Sequence changes in a nanobody against a bacterial DUF1499 domain-containing protein

The target is a DUF1499 domain-containing protein from bacteria; the sequence shown may be one domain of it.

Target sequence: MKRLFLASLASLLTGCAGTRPATLGAHDGRLAPCPSTPNCVCSQGASADHHIEPLRYQGNPTDARERLLAALRAMRGARIITSEPAYVHAEFTSRLLRFVDDVEFLLTDEGLIHVRSASRIGRSDFGVNRKRIEAVRSAFEGG

Starting nanobody, numbered sequentially along the chain shown: EVQLVESGGGLVQAGGSLRLSCVASGITIIYDFMAWYRQPPGNERDWVATIVGTKIEYADSVKGRFTVSRDNAKNTLYLQMNSLEPEDTATYYCWDGFDDIWGQGTLVTVSS

Computed backbone of the complex, before any changes:
Amino acid sequence: MKRLFLASLASLLTGCAGTRPATLGAHDGRLAPCPSTPNCVCSQGASADHHIEPLRYQGNPTDARERLLAALRAMRGARIITSEPAYVHAEFTSRLLRFVDDVEFLLTDEGLIHVRSASRIGRSDFGVNRKRIEAVRSAFEGG
Amino acid sequence: EVQLVESGGGLVQAGGSLRLSCVASGITIIYDFMAWYRQPPGNERDWVATIVGTKIEYADSVKGRFTVSRDNAKNTLYLQMNSLEPEDTATYYCWDGFDDIWGQGTLVTVSS
């Protein structure tokens, strides 16, 4: 009887937030590759299961970055953590379970913004990271 | 707080059409991951369609008959249902996939 009660409370608290991963950031002009778990998508990876298209923009990267920040600020659960000329990191936290996904953007001078979206904990994200990038794309490109 | 309110259900004869609405508050649907589900009487909820950004996916059973659209000014998601069959009889639900929020549903009954 006590096992059920303890498991539900502990699982919610420790399983939701996770720790900020060491992979964050741009390294040699690239975002980190996805691990083997299905809860990650990236635009600079070779694996089809993890691949997602980069965002596209016209004009200078400074204006593109400002449009990206505006799109992120309009999305529920987003918190901008790092904002540099070519790199943006935002955390997305669900309201109910407080799961955190890390979403990273690397702006290039060639009209692309490379993306990586990954869950901090667990194995499966049920397609949420892919769906999140598509929502960001819509807010940024159609917006 | 997020709320989803479905409407537009009712009784319709086979071969007919209905349009369901899901009015959202507390989210901006253009930026969200949303779906339609349905629960036939006495059965579990079945996925119908998903929309995120410009990408829309449909269950095989409804492809070509059902269409999802949005009215961003009204923050409303639509499900246009054509060529309805008795097997489409169900309570239809709107769902927000980022926070797992459900509406209360709207009943669609398709008579033969």
């Amino acid at each position: 009887m006590k096992r059920l009660f303890l498991a539900s409370l502990a699982s919610l608290l420790t399983g939701c937030a996770g720790t900020r991963p060491a992979t964050l950031g741009a390294h040699d002009g690239r975002l980190a590759p996805c691990p083997s778990t299905p809860n990650c998508v990236c635009s600079q990876g070779a694996s089809a299961d993890h691949h997602i298209e980069p965002l596209r923009y016209q004009g200078n990267p400074t204006d593109a970055r400002e449009r990206l920040l505006a799109a992120l600020r309009a999305m529920r659960g987003a918190r901008i953590i790092t904002s540099e000329p070519a790199y943006v990191h935002a955390e997305f936290t669900s309201r109910l379970l407080r799961f955190v996904d890390d979403v990273e953007f690397l702006l290039t001078d060639e009209g692309l913004i490379h993306v990586r979206s990954a869950s901090r904990i667990g194995r499966s994200d049920f397609g949420v990271n892919r769906k999140r990038i598509e929502a960001v794309r819509s807010a940024f490109e159609g917006g | 707080e997020v709320q989803l309110v479905e409407s537009g259900g009712g009784l319709v004869q086979a071969g007919g059409s209905l349009r369901l609405s899901c009015v959202a508050s507390g989210i901006t649907i253009i930026y969200d991951f949303m779906a339609w589900y349905r629960q036939p009487p006495g059965n579990e909820r079945d996925w119908v369609a998903t929309i995120v950004g410009t990408k829309i996916e449909y269950a095989d059973s409804v492809k070509g008959r059902f269409t999802v659209s949005r009215d961003n000014a009204k923050n409303t998601l639509y499900l246009q249902m054509n060529s309805l069959e008795p097997e489409d009889t169900a309570t239809y639900y709107c769902w927000d996939g980022f926070d797992d929020i459900w509406g209360q549903g709207t009943l669609v009954t398709v008579s033969s």

Every structure and every binding outcome described here is a computer prediction, not a laboratory measurement.

1. Step 1 is K55S, in the second binding loop (CDR2) of the nanobody. It swaps a long, positively charged lysine for a small, neutral serine. What Lys55 touches can't be said, because the starting design has no placement on the target that the model trusts. The variant is predicted to bind more weakly, so the starting design remains the parent sequence. Ser55 comes with no reliable placement either, so there are no contacts to compare and the cause stays open.

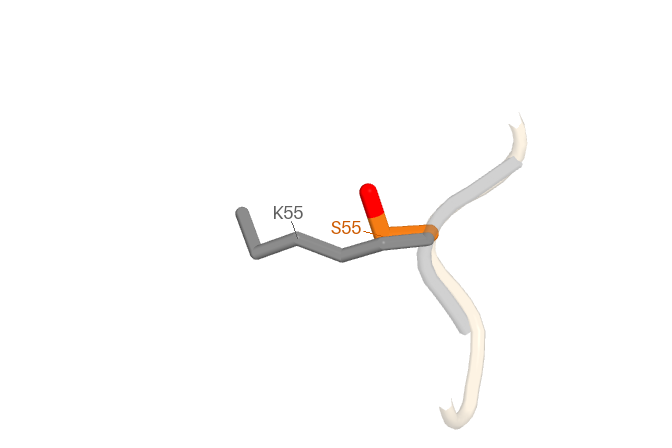
Close-up of K55S with the old side chain in gray and the new one in orange, the old binder being laid onto the new pose; no residue of the target, which is blue in these views, is close enough to be drawn. Dashes in these pictures mark polar contacts in a single prediction; the text follows the consensus of the predictions, so the two can differ.

2. Step 2 is D99E, in the third binding loop (CDR3). Both side chains are negatively charged, and glutamate is longer by one carbon. Asp99 has no dependable contacts to report, since the parent sequence is still the unplaced starting design. Computed binding goes up by a large margin, and D99E is carried forward. The model now places the nanobody with confidence. Glu99 forms a salt bridge with the target's Arg76, lies against Arg76, Ser94 and Arg95, and its side chain hydrogen-bonds to the backbone of Arg95 and Leu96. A likely reason is that the extra length lets the acid reach these partners together, though with no earlier pose to compare, that is only an inference.

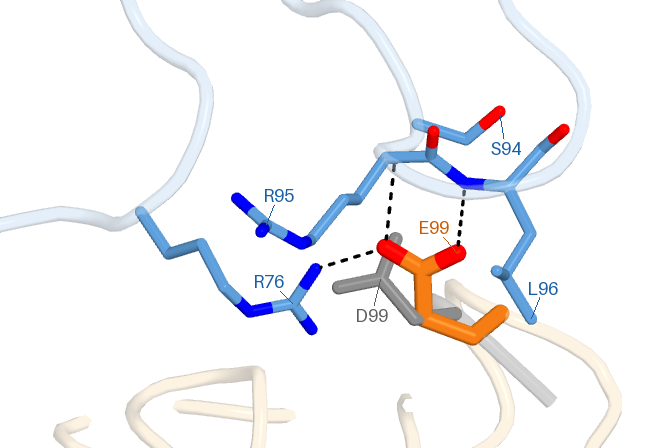
Close-up of D99E with the target's Arg76, Ser94, Arg95 and Leu96.

3. Step 3 is F33W, in the first binding loop (CDR1), exchanging one aromatic side chain for a larger one. In the parent sequence, Phe33 rests against Lys131, on a helix of the target. The variant is predicted to bind more tightly, a plain gain, and the parent sequence now carries D99E and F33W. Trp33 keeps the contact with Lys131 and adds one with Val128 on the same helix. The bigger aromatic surface probably covers more of this patch, where a greasy valine sits beside the carbon chain of a lysine.

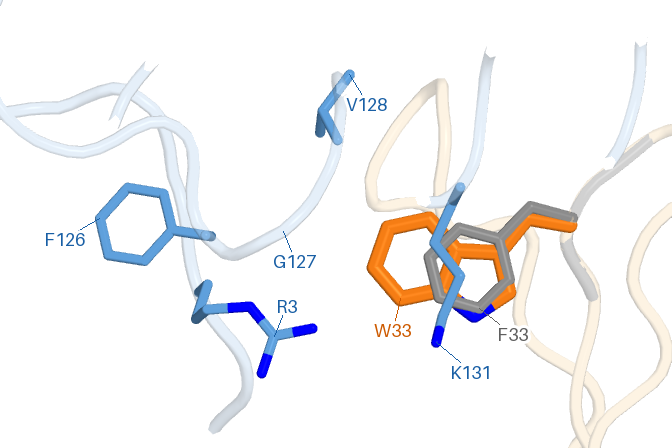
Close-up of F33W with the target's Arg3, Phe126, Gly127, Val128 and Lys131.

4. Step 4 is G26D, at the start of CDR1. Glycine has no side chain, and here its backbone hydrogen-bonds to the target's Arg95. Aspartate brings both bulk and a negative charge. Computed binding drops sharply, and the parent sequence is unchanged. The model no longer finds a placement it trusts, so the hydrogen bond can't be counted on. Charge alone would not predict this, as an acid near an arginine should be welcome. The added bulk may be what this spot tolerates poorly, but the contacts don't prove it.

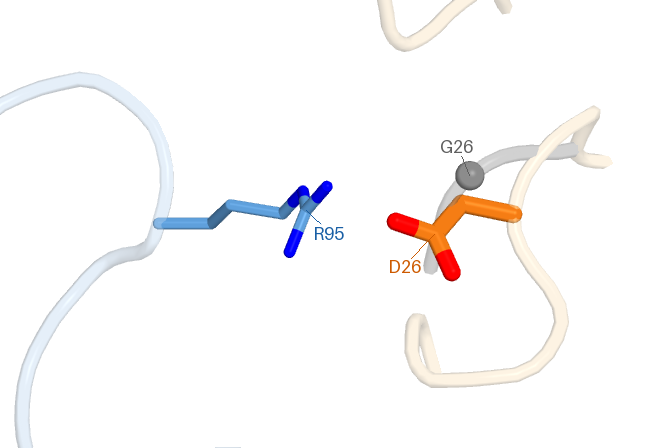
Close-up of G26D with the target's Arg95, the variant being laid onto the earlier design's pose.

5. Step 5 is Y31N, also in CDR1. Tyr31 lies against the target's Ser138 and Ala139, near the end of the helix that Trp33 touches. Asparagine is smaller, polar and not aromatic. The variant is predicted to bind far more weakly, and Tyr31 stays. With Asn31 the model offers no reliable placement. The loss of a broad aromatic face against two small helix residues is a reasonable explanation.

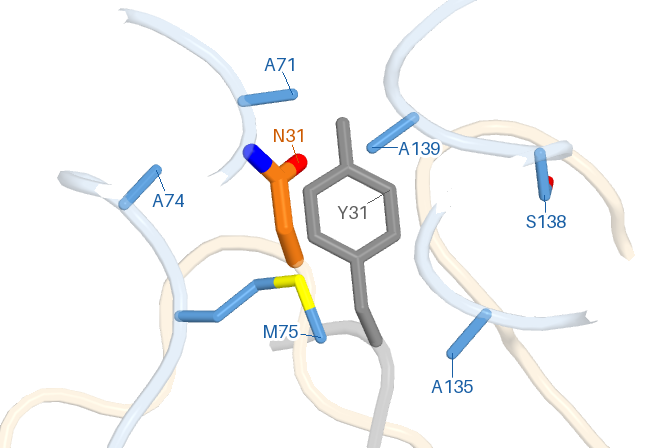
Close-up of Y31N with the target's Ala71, Ala74, Met75, Ala135, Ser138 and Ala139.

6. Step 6 is W33L, at the position changed in step 3. Trp33 sits against the target's Val128 and Lys131. Leucine is also greasy, but it is smaller and has no ring. Computed binding falls by a wide margin, so the parent sequence keeps Trp33. Leu33 leaves the complex without a confident placement. Phenylalanine did give one here, and tryptophan did better still, so the site seems to need a large aromatic side chain and not just any greasy one.

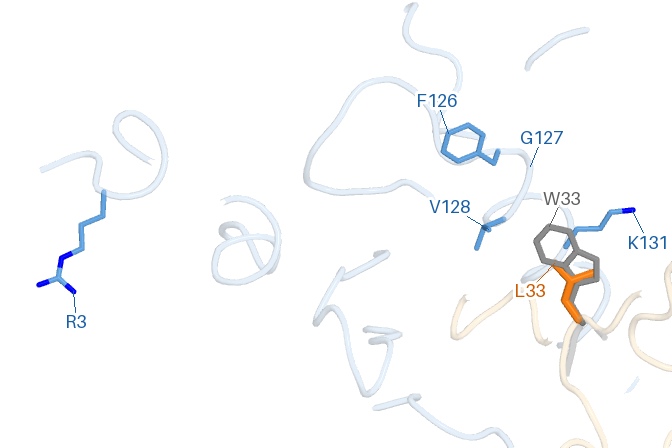
Close-up of W33L with the target's Arg3, Phe126, Gly127, Val128 and Lys131.

7. Step 7 is W95D, at the beginning of CDR3. Trp95 makes no lasting contact with the target in the parent sequence. The substitution replaces a large aromatic with a small, charged acid. The result is a much weaker predicted binder, and Trp95 is retained. Asp95 yields no placement worth trusting. Since the tryptophan was hardly touching the target, interface contacts don't explain the drop. Trp95 may instead help to hold the nanobody's own loop in shape, but that is a guess.

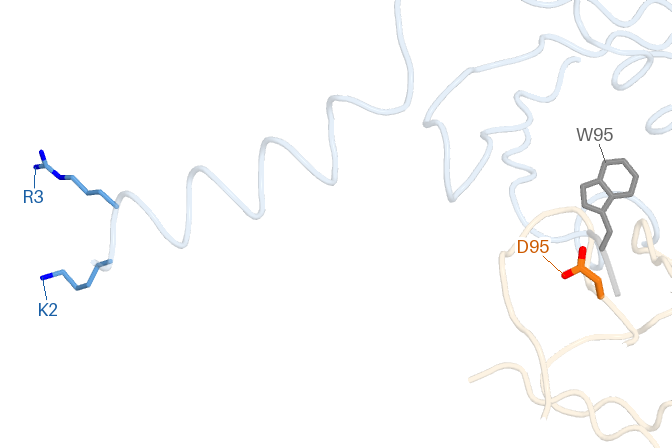
Close-up of W95D with the target's Lys2 and Arg3.

8. Step 8 is I101L, near the end of CDR3. The two side chains have the same atoms, branched differently. Ile101 only grazes the target's Leu96. The variant is predicted to bind more tightly, again a plain gain, and the parent sequence now holds D99E, F33W and I101L. Leu101 settles properly against Leu96, and elsewhere the nanobody's Ile27 gains a contact with the target's Arg95. The different branching probably suits this greasy neighbor better.

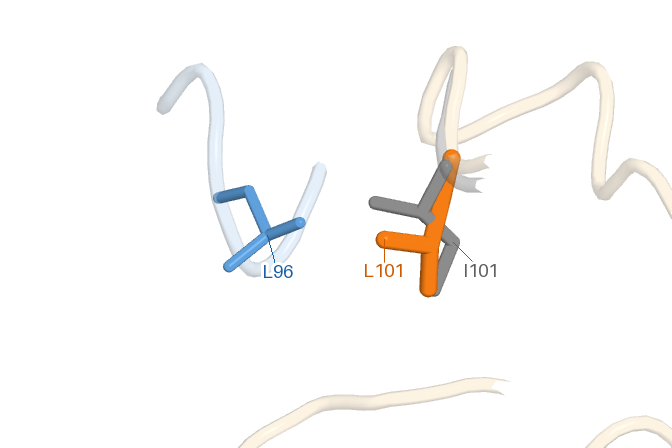
Close-up of I101L with the target's Leu96.

9. Step 9 is G26D again, now tested on the parent sequence that includes Leu101. In this setting Gly26 has only a marginal contact with the target's Arg95. Computed binding once more goes down steeply, and glycine is kept. As before, Asp26 comes without a trustworthy placement. Little direct contact was available to lose, so the contacts explain this result even less than in step 4. An intolerance of any side chain here remains possible.

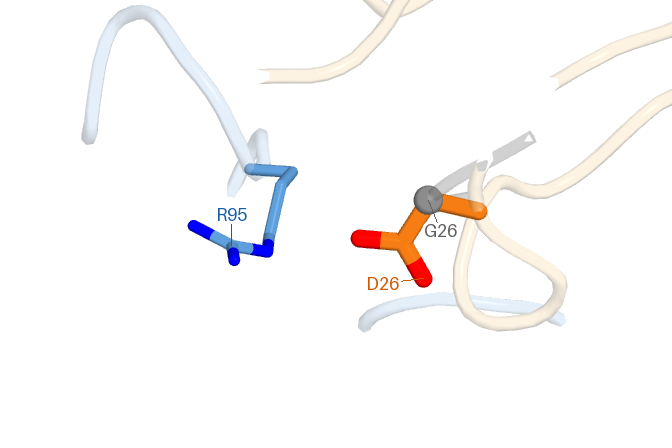
Close-up of G26D with the target's Arg95, the variant being laid onto the earlier design's pose.

10. Step 10 is E99L, at the position changed in step 2. Glu99 makes the salt bridge with the target's Arg76, touches Arg76, Ser94, Arg95 and Leu96, and hydrogen-bonds through its side chain to the backbone of Arg95 and Leu96. Leucine is similar in bulk but has no charge. The variant is predicted to bind far more weakly, and Glu99 stays in the parent sequence. No confident placement survives with Leu99. An uncharged, greasy side chain can form neither the salt bridge nor the hydrogen bonds, which is probably the heart of the matter beside two arginines.

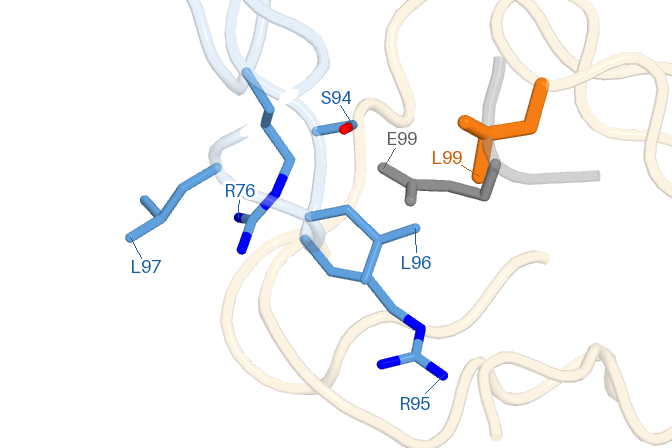
Close-up of E99L with the target's Arg76, Ser94, Arg95, Leu96 and Leu97.

11. Step 11 is V52F, in CDR2. Val52 nestles against the target's Lys131, Glu134 and Ala135, all on one helix. Phenylalanine is greasy too, but much larger. Computed binding falls a long way, and valine remains. Phe52 still meets Lys131 and Glu134 but loses Ala135, and at a distance the nanobody's Val2 lets go of the target's Leu96. The ring may be too big for this spot and slightly disturb how the nanobody sits.

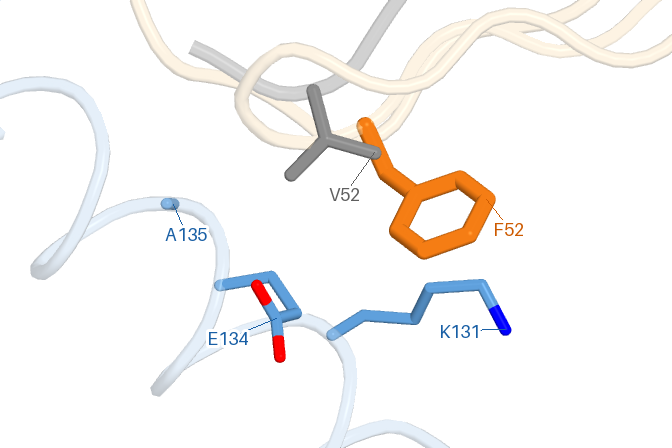
Close-up of V52F with the target's Lys131, Glu134 and Ala135.

12. Step 12 is L101W, at the position changed in step 8. Leu101 lies against the target's Leu96, and tryptophan offers a far larger greasy surface. The variant is predicted to bind more weakly, a plain loss but not a collapse, so Leu101 is kept. Trp101 still rests on Leu96. What disappears lies elsewhere: Val2 no longer touches Leu96, and Ile27 no longer touches Arg95. The bulky ring system may crowd out these neighbors, costing more than it adds.

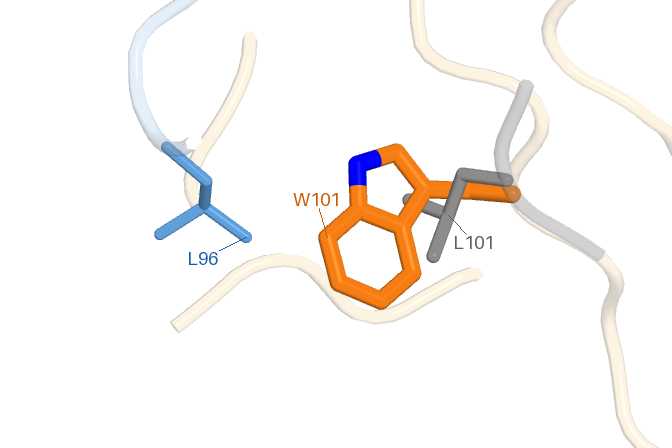
Close-up of L101W with the target's Leu96.

13. Step 13 is D32S, in CDR1. Asp32 forms a salt bridge with the target's Arg76, the same arginine that Glu99 engages. Serine is small and polar but neutral. Computed binding declines heavily, and the parent sequence keeps Asp32. With Ser32 there is no placement the model stands behind. Losing a negative charge opposite an arginine is the likely cause, even with Glu99 still present.

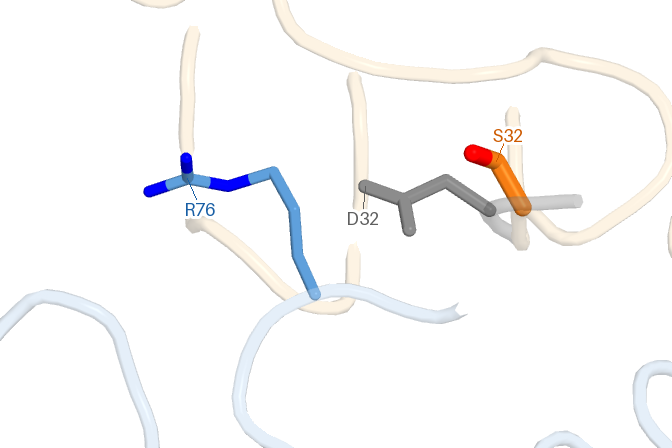
Close-up of D32S with the target's Arg76.

14. Step 14 is T54Y, in CDR2. Thr54 hydrogen-bonds to the target's Ser138 through both its backbone and its side chain. Tyrosine is much larger and aromatic, and it also carries a hydroxyl group. The variant is predicted to bind more tightly, by a plain margin, and the parent sequence now contains D99E, F33W, I101L and T54Y. The backbone hydrogen bond to Ser138 remains, while the one from the side chain is gone. On contacts alone this looks like a loss, so they don't account for the gain. Tyrosine's larger surface near the end of the helix might contribute, but no listed contact shows it.

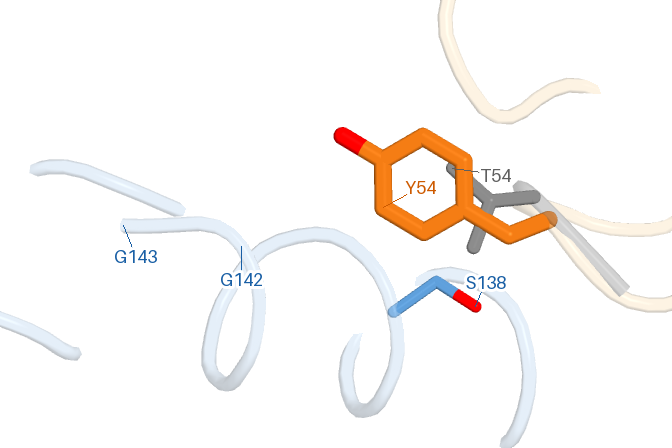
Close-up of T54Y with the target's Ser138, Gly142 and Gly143.

15. Step 15 is G26D, this time on the parent sequence that includes Tyr54. Gly26 again only brushes the target's Arg95. The variant is predicted to be a far weaker binder, and Gly26 stays. The nanobody moves to a different pose, in which Asp26 has no stable contact with the target. Across three backgrounds the outcome is the same, which makes the preference for glycine consistent, although its cause is still an inference: perhaps there is simply no room for a side chain.

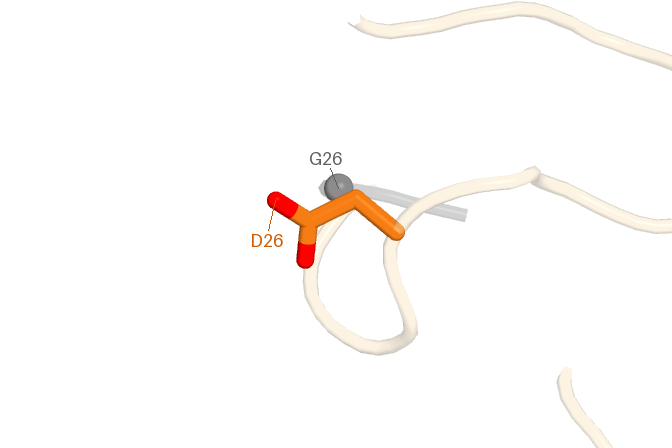
Close-up of G26D with the old binder laid onto the new pose; no target residue is close enough to be drawn.

16. Step 16 is E99D, which restores the starting residue at position 99 while keeping the other carried substitutions. Glu99 has its salt bridge with the target's Arg76, its contacts with Arg76, Ser94 and Arg95, and its side-chain hydrogen bonds to the backbone of Arg95 and Leu96. Computed binding goes down, plainly but not drastically, and glutamate is kept. Asp99 retains the salt bridge, the contact with Arg95 and the hydrogen bond to that residue's backbone. It loses the hydrogen bond to Leu96 and the contact with Ser94. Val2, Ile27 and Leu101 also lose their contacts with Arg95 or Leu96. The shorter acid probably keeps the charge but lacks the reach, in line with step 2.

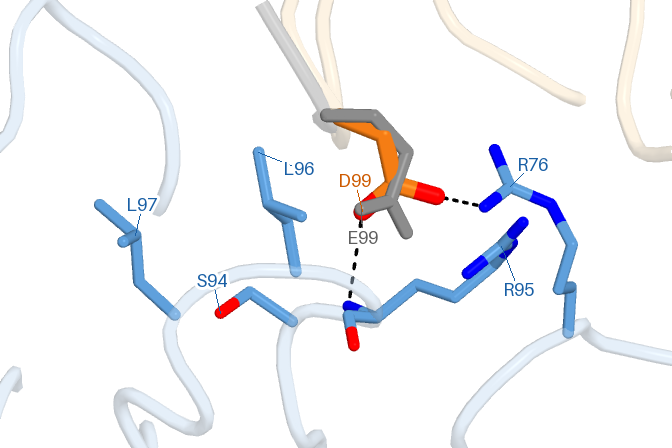
Close-up of E99D with the target's Arg76, Ser94, Arg95, Leu96 and Leu97.

The best design overall is therefore the parent sequence from step 14, the starting nanobody with D99E, F33W, I101L and T54Y. It is predicted to bind far more tightly than the start, and its modelled interface is confident.

Final sequence: EVQLVESGGGLVQAGGSLRLSCVASGITIIYDWMAWYRQPPGNERDWVATIVGYKIEYADSVKGRFTVSRDNAKNTLYLQMNSLEPEDTATYYCWDGFEDLWGQGTLVTVSS

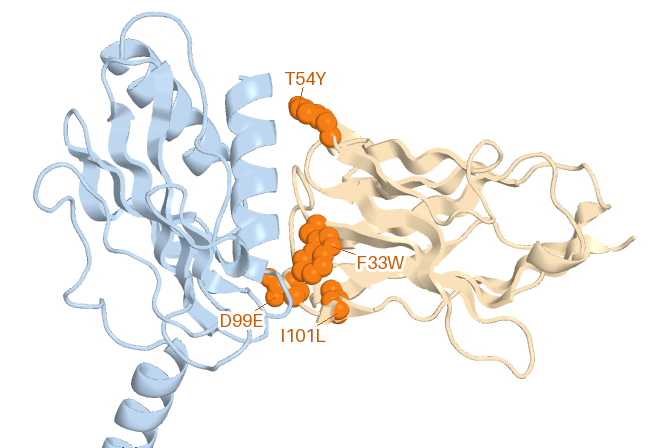
The whole final complex, with the target in pale blue, the nanobody in pale orange and the side chains that differ from the start as orange spheres.

What this target wants from a binder

The predictions favor negative charge facing the target's Arg76. Glu99, Asp32 and Asp96 all form salt bridges with it. At position 99, glutamate does better than aspartate, and leucine fails badly. At position 32, neutral serine also costs a great deal. Asp96 was never varied, so its importance is only suggested by its contact.

Along the helix holding Val128, Lys131 and Ala135, they favor greasy side chains of the right size. Position 33 wants a large aromatic, with tryptophan ahead of phenylalanine and leucine far behind. Position 52 wants a compact valine, not phenylalanine. Phe98 also lies against this helix but was not tested. Farther along, Tyr31 covers Ser138 and Ala139, and asparagine is a poor stand-in. Tyrosine is favored over threonine at position 54, for reasons the contacts leave unclear.

Beside Leu96, a medium-sized leucine at position 101 is favored over both isoleucine and tryptophan, and it works alongside Val2 and Ile27. Position 26 should stay glycine, at least in preference to aspartate, and Trp95 should not become aspartate even though it hardly meets the target.

What to avoid, then, is removing acids near Arg76, shrinking the aromatics at positions 31 and 33, and adding bulk at positions 52 and 101. Size helps in some places and hurts in others, so each position has to be judged by its own neighbors.